# Mutations in a minibinder against the YtkA-like protein of Methylomagnum ishizawai

YtkA-like target sequence: MKRDFPLGVPVLCLWAALSIPAPAAASPEPCAGPGLEQRVGGLRVVLAGGSPTPAAVGPNLWTVRIEGRNGKPLAGAAVVLRPFMEAHGHGTVPDHFQGGEEAPGRYRLGPFDLFMPGDWRMEIRVAPRRGRPAAAVFHACIQE

Starting binder sequence: NKPAKYARYLERWIRNYLEFFEREQGKKGKKATKKSAREALLELSSSFSPEDREIMLELIEEL

Structure prediction before any mutation:
């Protein structure tokens, strides 16, 4: 019996990871990304701004806001961005960018050159002064 | 035709890398030579997709 891609999970589901939680399986398409916010390791990572908007081929600058478990700005973290194109096997030059804190919990990333159109996996690693590091992943969908 | 499209993007990448490589060599008190830059580019491009790597090899030969 074959059940690839049925629409039989009304939860719809599509898919369905499986003890009922179809939703966890329905990740957005790579270029649709998870939007403006990720919660990872008890941290809230928000893409607060970007130049250009939307992200485009060429130099880009992102601002992220990071909140700790208490909902307050996470100051003093080490923040590192690593842009990468999985389909092409390459990232940016340099291959990572250390964030500069502009205000408590607000970090500037870049400029970074997204030199090729396509799906860029944007990994933002956050290492708090106290506690475990975590990584948030966004997808930048870069058009010609 | 299609390879030419990717070639211009990878040329941009190479220009950015060569500027970066020169700065990094200068921090170590070294001079970036054509030979050292070619070697670094060849090593780095080994992780590229097969199609992009073919283009990189042609572009590197032109340096």

All structures and binding effects here are computed and would need to be checked by experiment.

## 1. Arginine in place of Glu58

Binder Glu58, in helix 3, has no stable contact with the target. The predicted outcome of arginine here is no change in engagement, and the starting binder remains the parent sequence. Arg58 also makes no lasting contact, which probably explains why the charge reversal is tolerated.

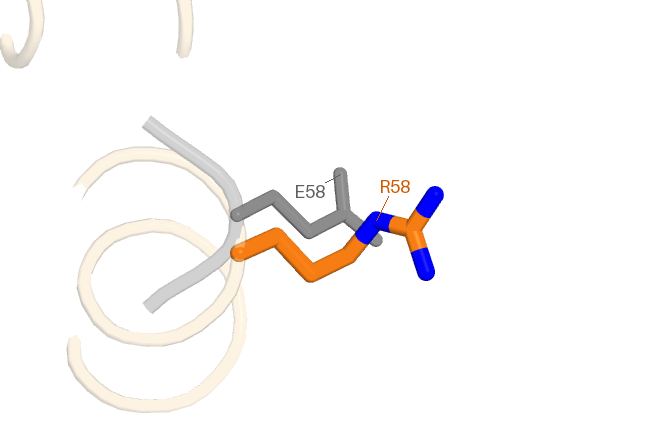
Arginine (orange) in place of Glu58 (gray), with no target residue (blue in other close-ups) near enough to draw. Here and below, any dashes link polar atoms that lie close in one sampled model; the discussion ignores those that don't recur across predictions.

## 2. Glutamine in place of Leu10

Binder Leu10, in helix 1, rests against target Met116. The glutamine variant's predicted engagement fades sharply, and the mutation is dropped. No reliable bound arrangement emerges, so its contacts are unknown. A polar amide may be poorly suited to this hydrophobic spot, or may destabilize the binder itself.

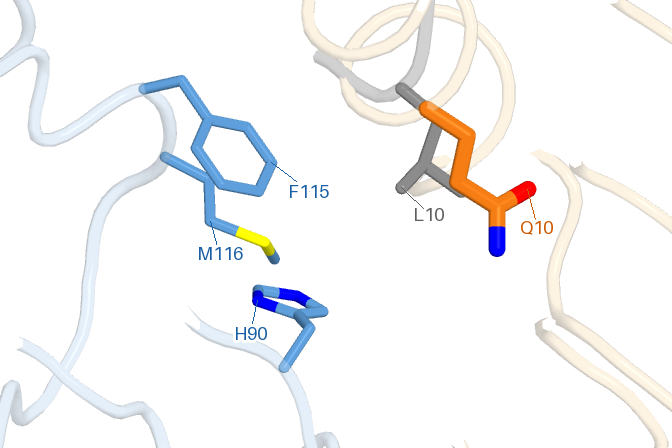
Glutamine in place of Leu10, with target His90, Phe115 and Met116.

## 3. Alanine in place of Ser47

Binder Ser47, in helix 2, hydrogen-bonds to the backbone of target Gly89. The computed effect of alanine on binding is neutral, and serine stays. Ala47 only grazes target His88 and Gly89, suggesting that the lost hydrogen bond contributes little.

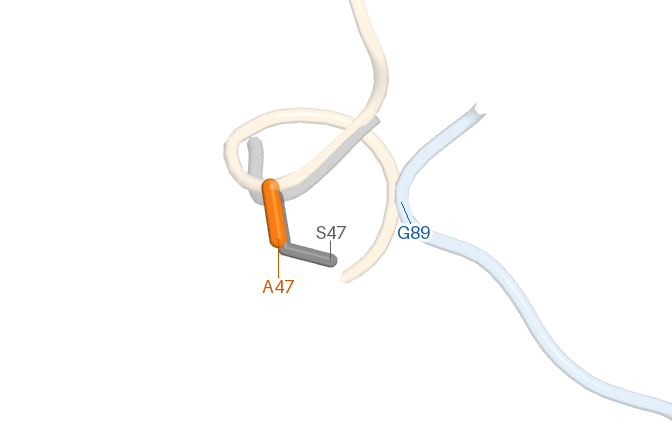
Alanine in place of Ser47, with target Gly89.

## 4. Leucine in place of Ser49

Ser49, in a binder loop, lies against target His88, and their backbones share a hydrogen bond. With leucine, the modelled interaction is severely undermined, so the parent sequence stands. Leu49 keeps both contacts and adds target Ala87, but binder Asp52 loses its hydrogen bond to target His90. The larger side chain may disturb the loop geometry that positions Asp52.

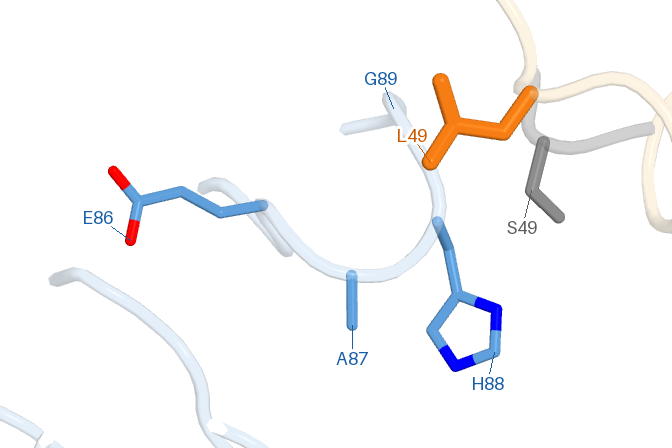
Leucine in place of Ser49, with target Glu86, Ala87, His88 and Gly89.

## 5. Isoleucine in place of both Tyr6 and Trp13

In binder helix 1, Tyr6 contacts target His88 and Met116, while Trp13 contacts target Val93 and Phe115. The two isoleucines are predicted to leave the binder far less able to bind, and neither is kept.

The binder shifts, leaving Ile6 without a steady partner and Ile13 just brushing target Val93. Binder Tyr9, Leu10 and Ser47 lose their respective contacts with target Phe115, Met116 and Gly89. Short, branched side chains may fail to fill the space of the rings, though the two mutations cannot be judged separately.

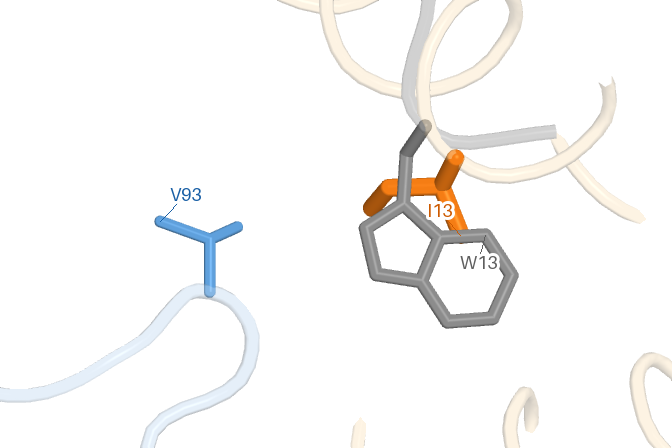
Isoleucine in place of Trp13, with target Val93 and the old binder overlaid on the new pose.

## 6. Arginine in place of Lys5

Binder Lys5, in helix 1, lies against target Glu144 and forms a salt bridge with it. The computed outcome of arginine is essentially unchanged engagement, and lysine stays. Arg5 loses the bridge and only skims target Pro117, so this charge pair appears dispensable.

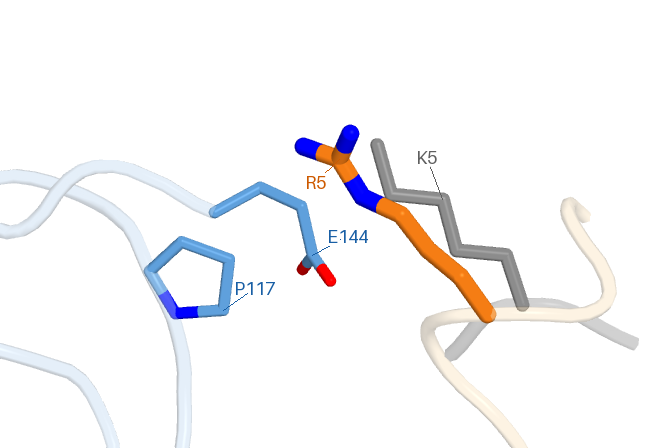
Arginine in place of Lys5, with target Pro117 and Glu144.

## 7. Proline in place of Tyr6 and glutamine in place of Asp52

Binder Tyr6 touches target His88 and Met116. Binder Asp52, in helix 3, sits against target His88 and hydrogen-bonds to it and to target His90. The variant's expected engagement fades greatly, and both mutations are discarded. No dependable complex is obtained. Proline could distort helix 1 and glutamine could weaken the bonds to the histidines, but their shares are unresolved.

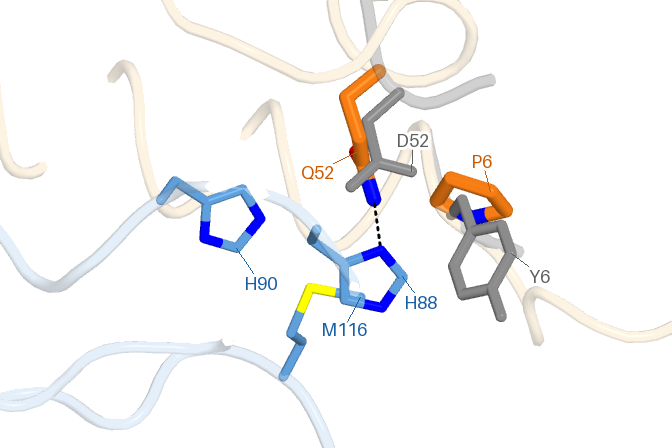
Proline in place of Tyr6 and glutamine in place of Asp52, with target His88, His90 and Met116.

## 8. Leucine in place of both Tyr6 and Asn16

Binder Tyr6 meets target His88 and Met116, and Asn16, farther along helix 1, hydrogen-bonds to target Asp113. The predicted effect of the two leucines on binding is positive, and this variant becomes the parent sequence.

Leu6 retains target Met116, although binder Leu10 loses it. Leu16 trades the hydrogen bond for packing against target Val93 and Asp113. Added hydrophobic contact and leucine's preference for helices may both help, but neither mutation can be credited alone.

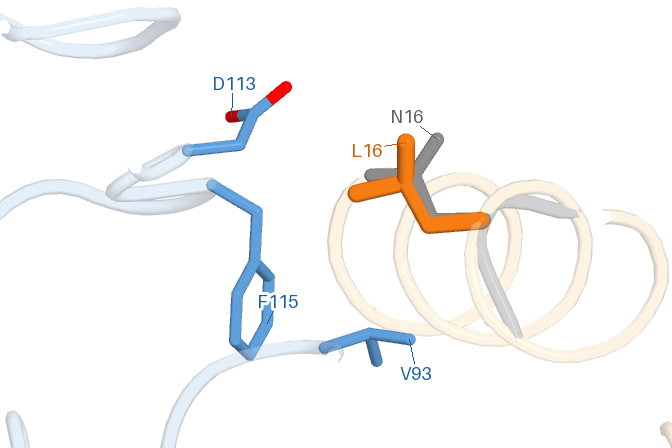
Leucine in place of Asn16, with target Val93, Asp113 and Phe115 and the old binder overlaid on the new pose.

## 9. Phenylalanine in place of Trp13

In the new parent sequence, Trp13 lies against target Val93 and Phe115 and hydrogen-bonds to the backbone of target Gly91. With phenylalanine, the modelled interaction is reinforced, and the mutation is carried forward.

Phe13 keeps both hydrophobic partners without the hydrogen bond. Binder Leu10 regains target Met116, while binder Tyr9 loses target Phe115. The smaller ring may let the helix settle better while still covering the nonpolar patch.

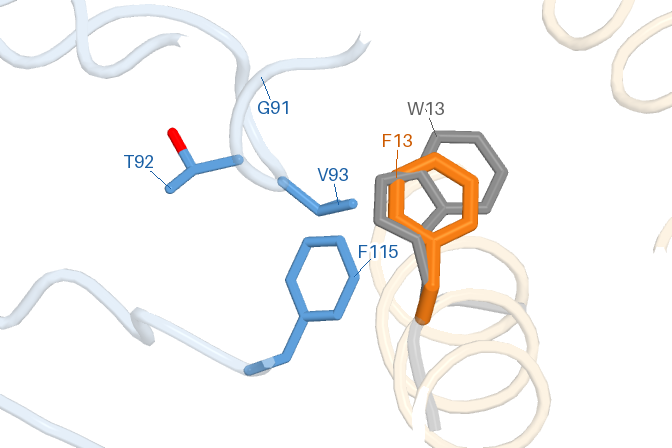
Phenylalanine in place of Trp13, with target Gly91, Thr92, Val93 and Phe115.

## 10. Leucine in place of Tyr17 and proline in place of Ser47

Binder Tyr17, in helix 1, rests on target Val93, and binder Ser47 now only grazes target Gly89. The predicted outcome of the pair is a large loss of engagement, so neither is adopted. Leu17 and Pro47 touch the same residues as before, leaving the loss unexplained by contacts.

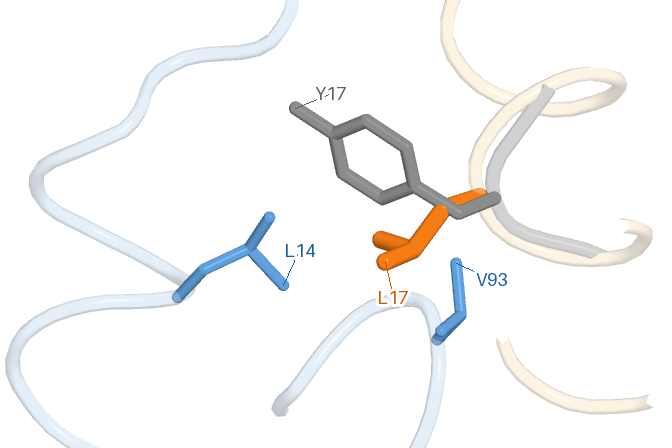
Leucine in place of Tyr17, with target Leu14 and Val93 and the old binder overlaid on the new pose.

## 11. Proline in place of Ser47 and methionine in place of Phe48

Binder Ser47 brushes target Gly89, and Phe48, in the adjoining loop, leans on target His90. The variant's computed engagement remains steady, and the parent sequence is retained. Pro47 and Met48 preserve these contacts. Proline at position 47 is therefore tolerated, at least beside methionine.

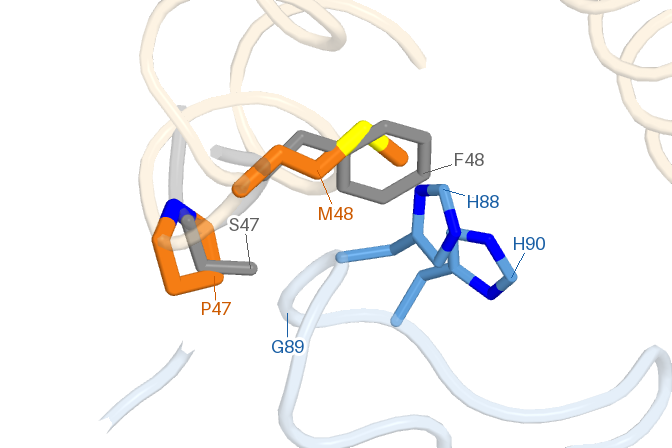
Proline in place of Ser47 and methionine in place of Phe48, with target His88, Gly89 and His90.

## 12. Glutamine in place of Leu6

Binder Leu6 contacts target Met116. The expected effect of glutamine on binding is neutral, and leucine stays. Gln6 reaches the same methionine, suggesting that this position does not require a fully hydrophobic side chain.

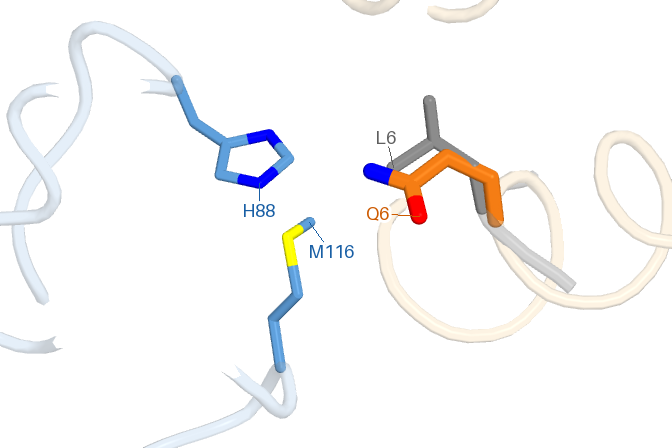
Glutamine in place of Leu6, with target His88 and Met116.

## 13. Histidine in place of Phe20

Binder Phe20, in helix 1, covers target Val93 and Pro94. With histidine, the modelled interaction is largely undisturbed, and the parent sequence stands. His20 keeps both contacts, probably because another flat ring can serve here despite its polarity.

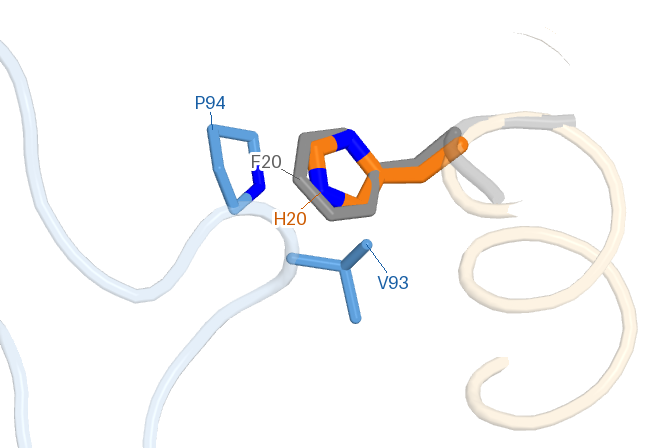
Histidine in place of Phe20, with target Val93 and Pro94.

## 14. Leucine in place of Tyr17 and methionine in place of Phe48

Binder Tyr17 and Phe48 contact target Val93 and His90, respectively. The pair of mutations is predicted to leave the binder about as able to bind, and is not adopted. Both new residues keep those partners. Binder Phe13 gains target His90, and binder Leu16 exchanges target Asp113 for Phe115, so small gains and losses may cancel.

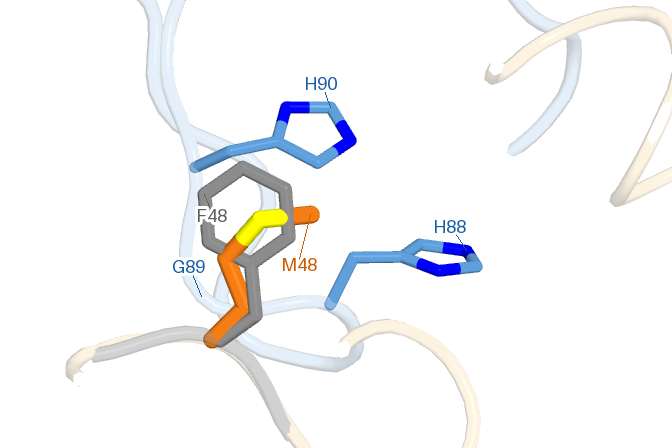
Methionine in place of Phe48, with target His88, Gly89 and His90 and the old binder overlaid on the new pose.

## 15. Leucine in place of Tyr17

Binder Tyr17, which rests on target Val93, now changes alone. The predicted outcome is a loss of engagement, and tyrosine stays. Leu17 still meets the valine and binder Phe13 gains target His90, but binder Leu6 and Leu10 lose target Met116, and binder Leu16 loses target Asp113. Tyrosine may help seat helix 1, although this depends on context, since leucine is tolerated alongside binder Met48.

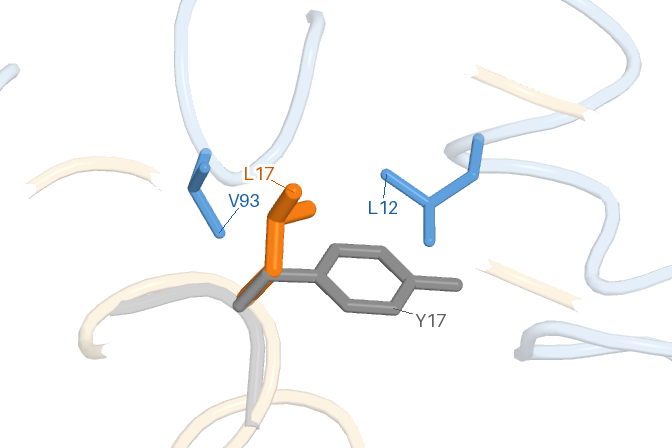
Leucine in place of Tyr17, with target Leu12 and Val93 and the old binder overlaid on the new pose.

## 16. Methionine in place of Phe48

Binder Phe48 lies against target His90. The methionine variant's predicted engagement holds steady, and phenylalanine stays. Met48 keeps the contact, suggesting that a flexible nonpolar chain can stand in for the ring.

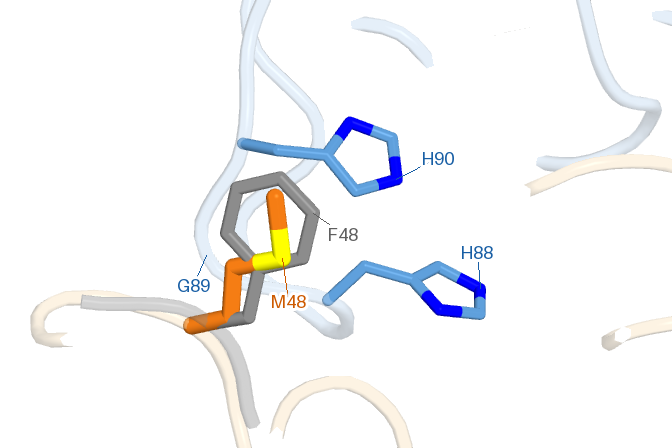
Methionine in place of Phe48, with target His88, Gly89 and His90.

## Resulting design

The best design comes from trial 9, with leucine in place of Tyr6 and Asn16 and phenylalanine in place of Trp13. Its predicted binding is far better than that of the starting binder, and its interface is modelled with confidence.

Final binder sequence: NKPAKLARYLERFIRLYLEFFEREQGKKGKKATKKSAREALLELSSSFSPEDREIMLELIEEL

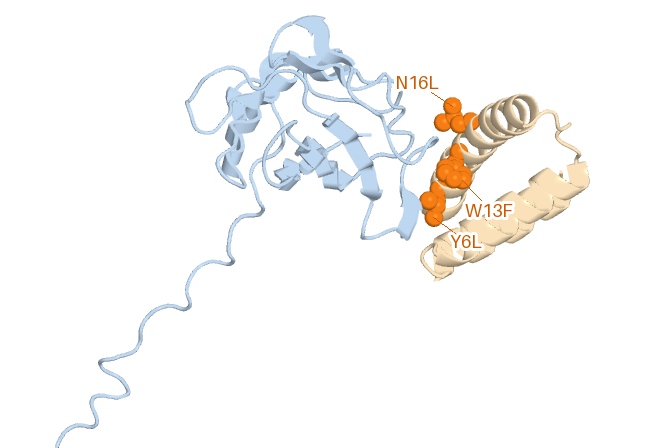
The final complex, with the target pale blue, the binder pale orange and the side chains that differ from the start as orange spheres.

## What the predictions favor

The predictions favor a largely hydrophobic face on binder helix 1, laid across target Val93, Pro94, Phe115, Met116 and Pro117. On the binder, phenylalanine is preferred to tryptophan at position 13, leucine to glutamine at 10, and tyrosine to leucine at 17 when Phe48 is present. Leucines at 6 and 16 help as a pair, while position 6 also accepts glutamine and position 20 histidine. Binder Tyr9 and the salt bridge from Arg12 to target Asp113 persist in the interface but are untested.

At target His88 and His90, the favored binder offers phenylalanine or methionine at 48 and retains Ser49 and Asp52, both hydrogen-bonded to target His88.

The clearest single mutations to avoid are glutamine at 10 and leucine at 49. Three pairs also fare very poorly in the predictions: isoleucines at 6 and 13, proline at 6 with glutamine at 52, and leucine at 17 with proline at 47.